The surface this antibody covers is mostly helical: a run of glutamates interspersed with leucine and tyrosine side chains. It belongs to a bacterial gamma-glutamylcyclotransferase.

Target sequence: MITKLQPHQVFVYGANLAGRHGAGAAKQAMQWGAVYGRDGLSGQTYGICTKDAQIRTLPLHRIQEHVSEFLYESEERPQLEFLVTRIGCGLAGYTDEQIAPMFRHASANVKLPELWVKLLSAQQK

Starting antibody Fv: VH: QVQLVQSGAEVKKPGASVKVSCKASGYTFTDHYINWVRQAPGQGLEWIGVIDPEDDETWLDQKFKDRVTITVDKSTSTAYMELSSLRSEDTAVYYCARMSRSVSLIKYWGQGTLVTVSS VL: EIVLTQSPATLSLSPGERATLSCRASESDDDLGYLLFNWFQQKPGQPPKLLIHAAKRLQSGVPSRFSGSGSGTDFTLTISSLEPEDFAVYFCQQGDNRTSTFGGGTKVEIK

Structure prediction before any mutation:
Amino acid sequence: MITKLQPHQVFVYGANLAGRHGAGAAKQAMQWGAVYGRDGLSGQTYGICTKDAQIRTLPLHRIQEHVSEFLYESEERPQLEFLVTRIGCGLAGYTDEQIAPMFRHASANVKLPELWVKLLSAQQK
Amino acid sequence: QVQLVQSGAEVKKPGASVKVSCKASGYTFTDHYINWVRQAPGQGLEWIGVIDPEDDETWLDQKFKDRVTITVDKSTSTAYMELSSLRSEDTAVYYCARMSRSVSLIKYWGQGTLVTVSS
Amino acid sequence: EIVLTQSPATLSLSPGERATLSCRASESDDDLGYLLFNWFQQKPGQPPKLLIHAAKRLQSGVPSRFSGSGSGTDFTLTISSLEPEDFAVYFCQQGDNRTSTFGGGTKVEIK
Repeated sequence: MITKLQPHQVFVYGANLAGRHGAGAAKQAMQWGAVYGRDGLSGQTYGICTKDAQIRTLPLHRIQEHVSEFLYESEERPQLEFLVTRIGCGLAGYTDEQIAPMFRHASANVKLPELWVKLLSAQQK
Repeated sequence: QVQLVQSGAEVKKPGASVKVSCKASGYTFTDHYINWVRQAPGQGLEWIGVIDPEDDETWLDQKFKDRVTITVDKSTSTAYMELSSLRSEDTAVYYCARMSRSVSLIKYWGQGTLVTVSS
Repeated sequence: EIVLTQSPATLSLSPGERATLSCRASESDDDLGYLLFNWFQQKPGQPPKLLIHAAKRLQSGVPSRFSGSGSGTDFTLTISSLEPEDFAVYFCQQGDNRTSTFGGGTKVEIK
């Protein structure tokens, strides 16, 4: 559980298209610079959209679009360390096996949940 | 900031070889792929090949595979492309370009190296 | 092997006009192939400049008059109102794993 961030660390959480940060990891992100009405990079946070503006779960291909943008943006910022939560797997209802593969090409500065690291390693075998 | 600086223009005769260098700076050299692309005068872009600087693995377009060698020197953060058995139709500007590992995006380009092949 | 066909080859327009550039892929890798589809601008004596990635995402610093759309095999670059600096050649590009292919280009020239 992430309770403290070093200055170079960025908290990566599941967001919605309206930028409403009222529950779960999104509410926690408010303490590190998430801003109402924003997703993406804000302060020491990055919001990956997993829900629409009505807080309904996005289809996997829409989540993949947002994950791909995150992978691009994080790779361009190698001085930062991105701490990824299990986006899409809580209230959004997808399994780790559905979401983790979206991150298989994450750059070295992206720290994935331990379960996802194990899943991705097993799939390469 | 990411920068790719290429070696200077070259004039070659048919049958010779040319080796173009591409020095990278502003990032960890082994974290990204290096592509080579060429452009003949007044023509479009033609992909030649790519190298993974981490393990030296290469992928080449079939039309070039017998004449092109792509290498890197990690100690100088420099990529090289050597084209042998030159012909007049090899006259082109040769570019190196960095490609992301995460999304296979080609964003950062060298300034280009004009290679002129004439008898 | 994917072949990209751009049309028209030349587009002759005046400043302030709308430009619509087409790129058609000979095949589509999958439903998410557009994530590897990109647009470049090239001016004489310069390397290509990335304008749009993932079919529709503008690069930082690219003016909002540029937009991209499409999926599958049909992709479009639109310039809503041409500025003098927009008269250039535009290339589409499709990635495929570690390899790449480019379209033949569309030259946008002043009428």

Numbering runs sequentially along each chain, and antibody residues are labelled heavy-chain or light-chain. Initially, the heavy chain meets target S68, L71, Y72, E75 and E76, while the light chain reaches H61, Q64, E65, E69 and Y72. All structures and binding effects here are computed, with no experimental measurements behind them.

## Round 1

What follows from heavy-chain S to N at position 102 and K to G at position 107? Predicted binding is sharply reduced, with no reliable docking arrangement. In the parent sequence, heavy-chain S102 rests against target L71 and hydrogen-bonds to E75, while heavy-chain K107 forms a salt bridge with E76. Either substitution could be responsible.

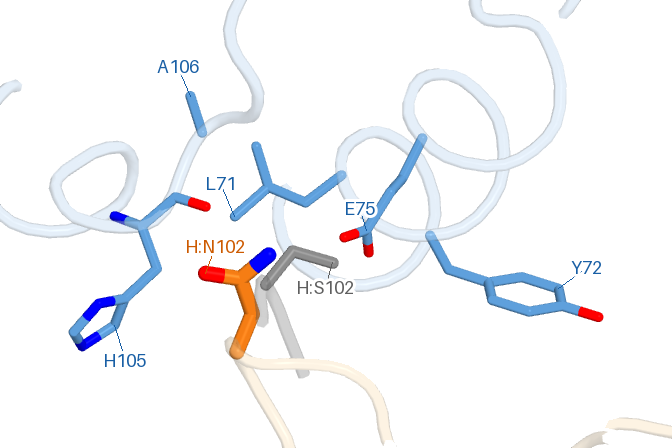
Heavy-chain S to N at position 102, overlaid on the parent pose near target L71 and E75, with the old side chain gray, the new orange and target residues blue. Dashes in these pictures mark polar contacts in a single prediction; the text goes by what most predictions agree on, which may be fewer bonds.

## Round 2

How do heavy-chain L to Q at position 105 and light-chain Y to I at position 34 fare? They come out far behind in the prediction, without a dependable pose. Glutamine may be too polar to replace leucine against target Y72, and isoleucine cannot make tyrosine's hydrogen bond to target E65.

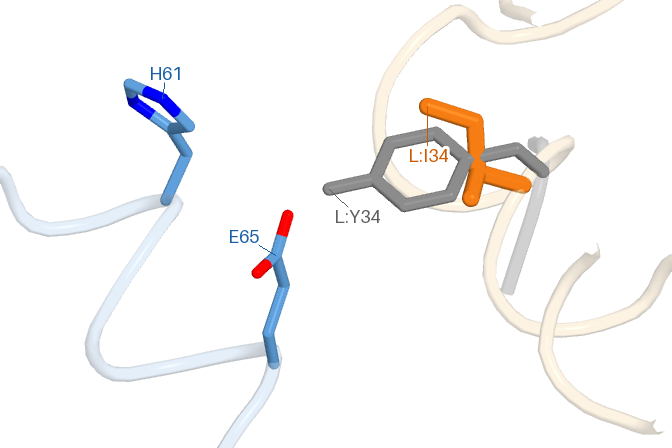
Light-chain Y to I at position 34, overlaid on the parent pose near target H61 and E65.

## Round 3

What about heavy-chain S to Q at position 102 with light-chain Y to F at position 34? The pair is predicted to be strongly deleterious, and placement is uncertain. Phenylalanine lacks the hydroxyl available to target E65, while glutamine may crowd the space beside L71.

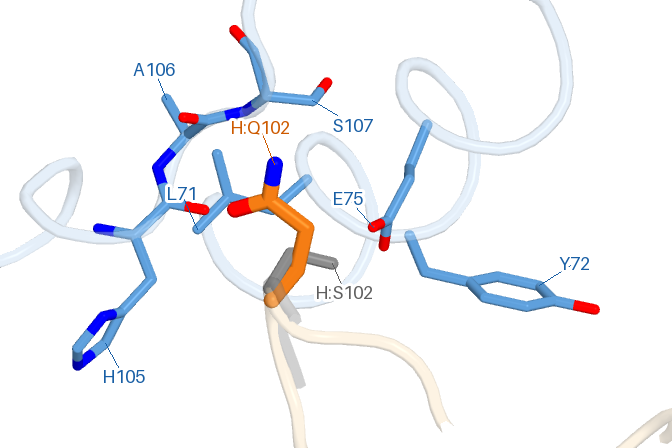
Heavy-chain S to Q at position 102, overlaid on the parent pose near target L71 and E75.

## Round 4

What comes of heavy-chain D to N at position 31, R to K at position 98 and S to T at position 102? They are expected to reduce affinity greatly, and no convincing complex emerges. Only the serine has steady target contacts beforehand, so threonine's extra methyl group is a plausible, unproven cause.

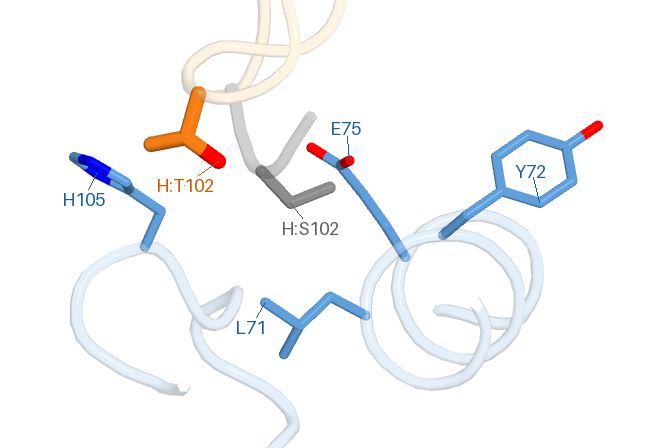
Heavy-chain S to T at position 102, overlaid on the parent pose near target L71 and E75.

## Round 5

And heavy-chain D to R at position 31 and S to N at position 102, plus light-chain H to V at position 53? Predicted binding is again much reduced, with docking unresolved. Besides replacing the serine, this removes a framework histidine that hydrogen-bonds to target E69 and leans on Y72. The starting design remains the parent sequence.

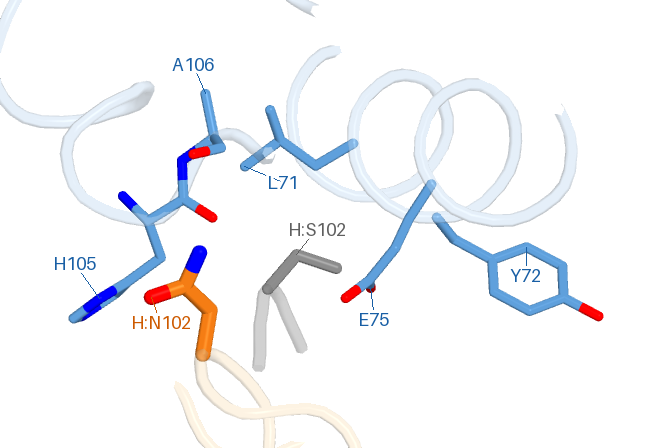
Heavy-chain S to N at position 102, overlaid on the parent pose near target L71, Y72 and E75.

## Round 6

What do heavy-chain D to S at position 31 and K to V at position 107 do? They come out far ahead in the prediction and enter the parent sequence. Valine trades the salt bridge with target E76 for packing against Y72. Heavy-chain S100 also meets that ring as light-chain H53 and Q59 leave it, and heavy-chain H32 gains a hydrogen bond to E76.

The new serine only grazes target E75, but removing a negative charge nearby may help, so the credit cannot be divided.

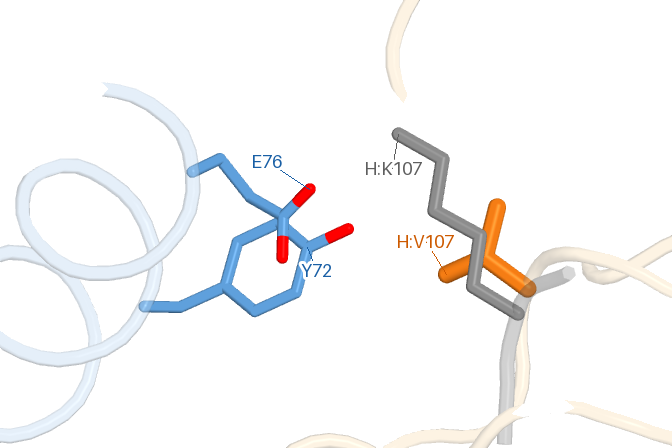
Heavy-chain K to V at position 107, beside target Y72 and E76.

## Round 7

How does the design respond to heavy-chain S to A at position 104, with light-chain Q to H at position 59 and N to R at position 97? Predicted binding is improved, and all three carry forward. Where asparagine merely brushed target H105, the longer arginine lies against it and forms a hydrogen bond. That is the likeliest contributor, since the new histidine only skims target Y72 and the alanine makes no lasting contact.

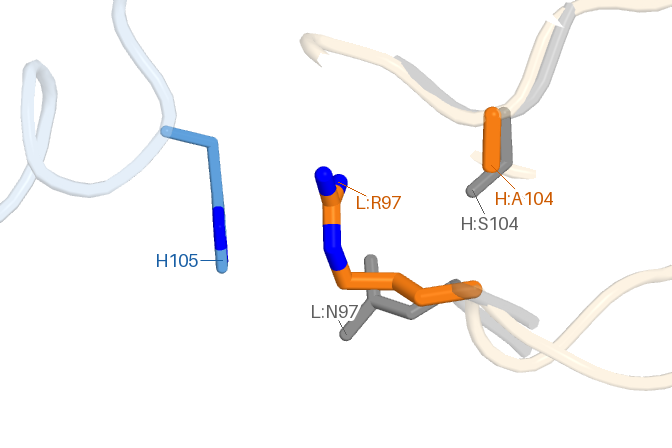
Light-chain N to R at position 97 and heavy-chain S to A at position 104, with target H105.

## Round 8

What is the effect of heavy-chain H to R at position 32, with light-chain F to L at position 37 and K to S at position 56? The set is expected to enhance affinity and joins the parent sequence. Histidine touched target E75 and hydrogen-bonded to E76; arginine forms salt bridges with both and bonds to the E75 backbone.

Serine swaps lysine's salt bridge with target E65 for a hydrogen bond, probably relieving repulsion from nearby R62. The leucine has no steady contact, while light-chain Y34 shifts from target E65 toward L60.

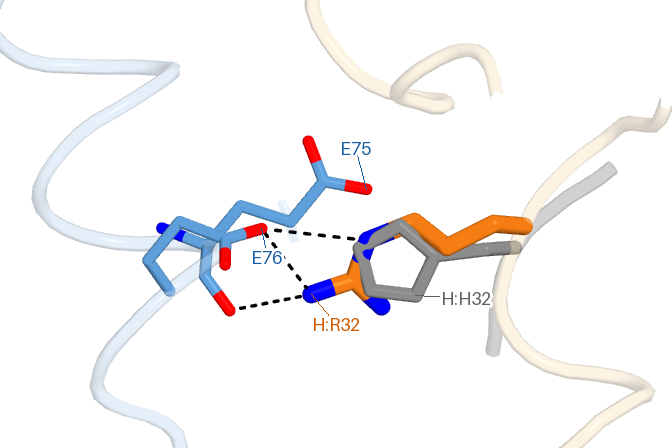
Heavy-chain H to R at position 32, beside target E75 and E76.

## Round 9

Where do heavy-chain S to L at position 31 and R to S at position 101, plus light-chain R to K at position 98, leave things? Far behind in the prediction. Their own contacts offer no explanation, as even heavy-chain position 101 keeps its backbone hydrogen bond to target E75. Elsewhere, heavy-chain S102 loses packing with target L71, light-chain L32 with P101, and light-chain Y34 with Q64, suggesting an indirect shift.

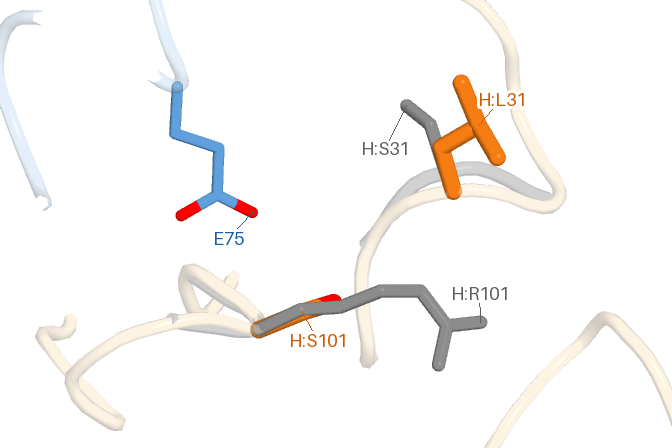
Heavy-chain R to S at position 101 and S to L at position 31, with target E75.

## Round 10

What happens with heavy-chain S to T at position 100 and S to I at position 102, alongside light-chain R to N at position 57? Predicted binding is heavily reduced, leaving no trustworthy pose. The serines lie against target Y72 and L71, where branched side chains may fit poorly. Isoleucine also lacks a hydroxyl for target E75, and asparagine cannot keep arginine's salt bridge with E69.

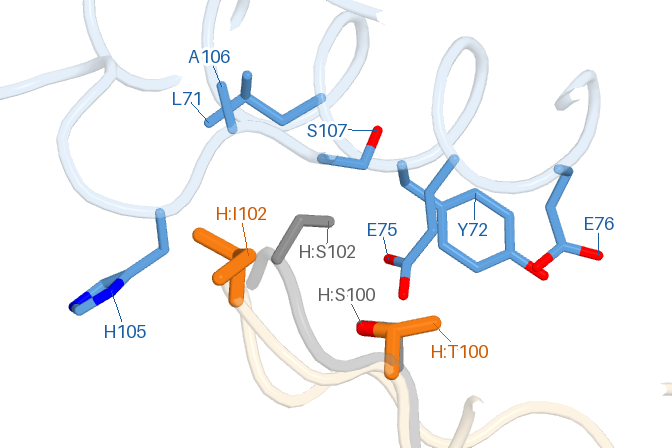
Heavy-chain S to I at position 102 and S to T at position 100, overlaid on the parent pose near target L71, Y72 and E75.

## Round 11

How about heavy-chain S to E at position 31, with light-chain Y to R at position 34 and R to K at position 57? This combination is predicted to be deleterious. Lysine preserves the salt bridge with target E69 and adds a hydrogen bond to H66. However, replacing tyrosine forfeits packing on target L60, H61 and Q64, the likelier cost. The glutamate hardly reaches target E75, though their like charges may matter.

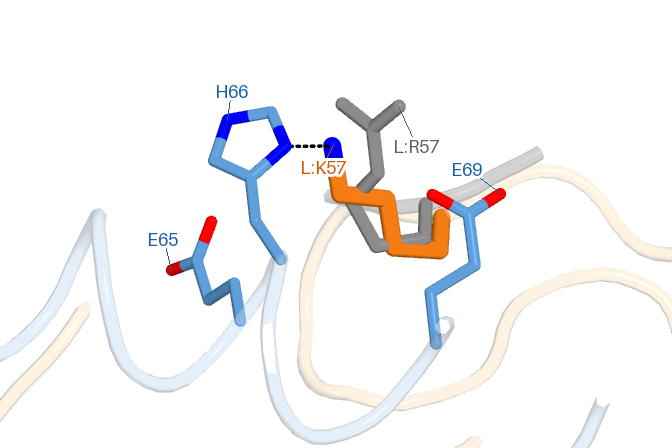
Light-chain R to K at position 57, with target E65, H66 and E69.

## Round 12

What results from heavy-chain V to Y at position 103, with light-chain Y to Q at position 34 and L to S at position 36? They are expected to reduce affinity. Valine nestles among target S68, L71 and Y72, whereas tyrosine, perhaps too bulky, retains only S68. Both polar light-chain replacements lose their predecessors' contacts, including packing on target Q64.

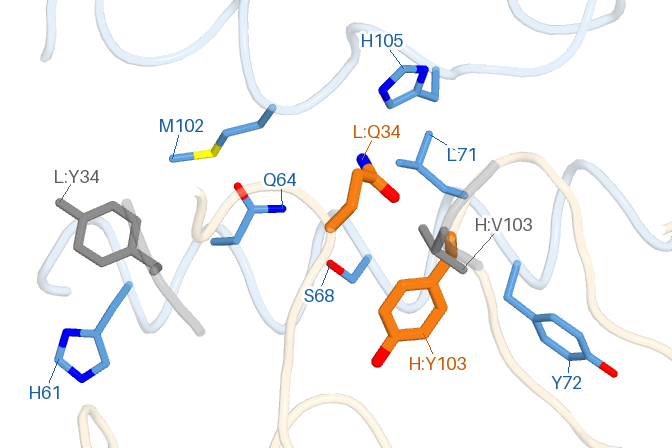
Heavy-chain V to Y at position 103 and light-chain Y to Q at position 34, near target Q64, S68, L71 and Y72.

## Round 13

What of heavy-chain R to E at position 101, plus light-chain L to D at position 32 and S to D at position 56? The variant falls far behind in the prediction and has no credible pose. Added negative charges probably clash with target E75 and E65, which the arginine's backbone and the serine respectively hydrogen-bond to. Aspartate is also a poor stand-in for leucine against target Q64, P101 and M102.

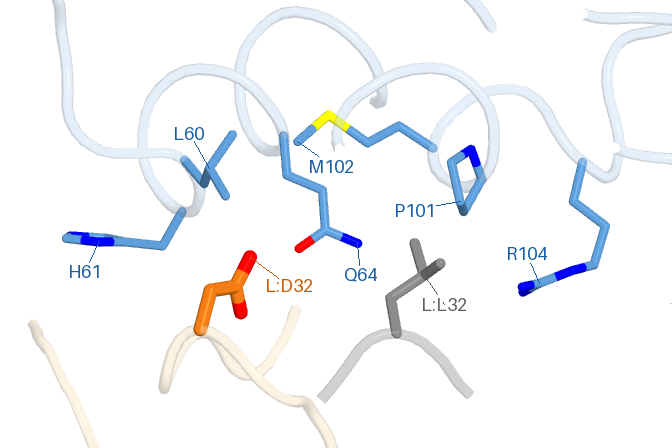
Light-chain L to D at position 32, overlaid on the parent pose near target Q64, P101 and M102.

## Round 14

How do heavy-chain S to R at position 31 and light-chain H to R at position 53 compare? Predicted binding is reduced. The first arginine reaches target P78, and the second turns packing on E69 into a salt bridge while touching Y72. But heavy-chain R32 loses its hydrogen bond to the target E75 backbone, heavy-chain S100 leaves Y72, and light-chain L32 leaves P101. These losses may outweigh the gains.

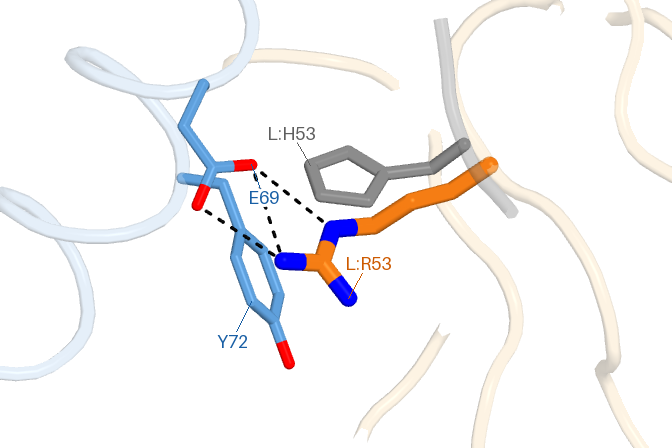
Light-chain H to R at position 53, beside target E69 and Y72.

## Round 15

What changes with heavy-chain Y to L at position 108, plus light-chain A to N at position 55 and H to I at position 59? Predicted binding is essentially unchanged, so the parent sequence stays. Asparagine turns a glancing contact with target E65 into packing and a hydrogen bond, possibly offset by light-chain S71 leaving target H61. The other two positions have little or no contact either way.

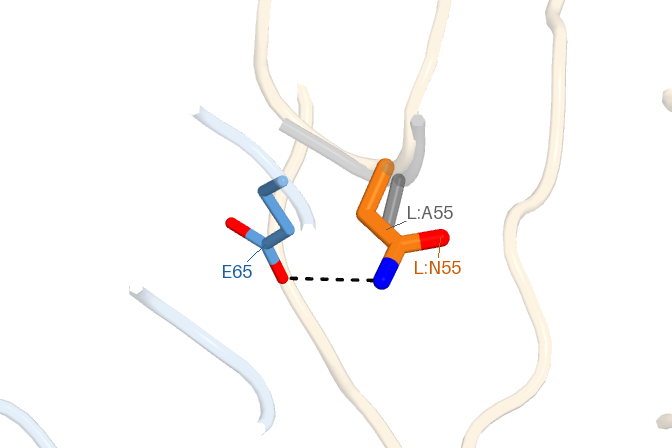
Light-chain A to N at position 55, beside target E65.

## What this surface favors

The best design combines the substitutions from rounds 6, 7 and 8, and comes out far ahead of the start in the prediction.

Final sequence: VH: QVQLVQSGAEVKKPGASVKVSCKASGYTFTSRYINWVRQAPGQGLEWIGVIDPEDDETWLDQKFKDRVTITVDKSTSTAYMELSSLRSEDTAVYYCARMSRSVALIVYWGQGTLVTVSS VL: EIVLTQSPATLSLSPGERATLSCRASESDDDLGYLLLNWFQQKPGQPPKLLIHAASRLHSGVPSRFSGSGSGTDFTLTISSLEPEDFAVYFCQQGDRRTSTFGGGTKVEIK

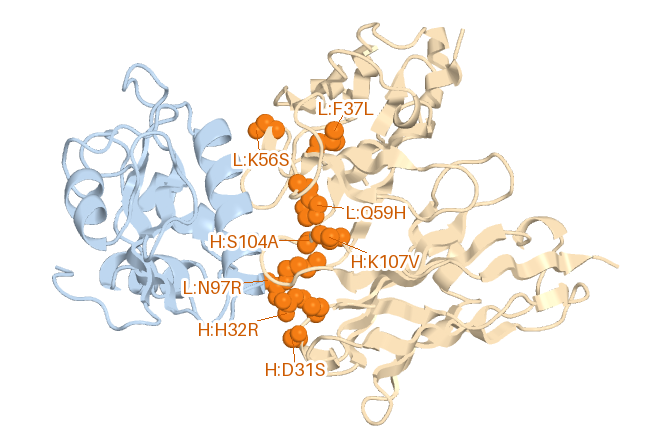
The final complex, with the target pale blue, the antibody pale orange and side chains that differ from the start as orange spheres.

Because substitutions always came in groups, individual preferences are inferences. The predictions favor well-placed positive charge: heavy-chain R32 and R98 at target E76, with the former also at E75, and light-chain R57 at E69. Neutral light-chain S56 suits target E65, where R62 is close.

Around target L71 and Y72, they favor compact side chains: heavy-chain S100, S102, V103, L105 and V107. Every variant enlarging heavy-chain S102 fares far worse. Light-chain L32 and Y34 supply hydrophobic and aromatic packing around target L60, Q64 and P101, while light-chain R97 reaches H105.

The predictions argue against acidic residues facing the glutamates, polar replacements at packing positions, and extra salt bridges that come at the expense of existing contacts.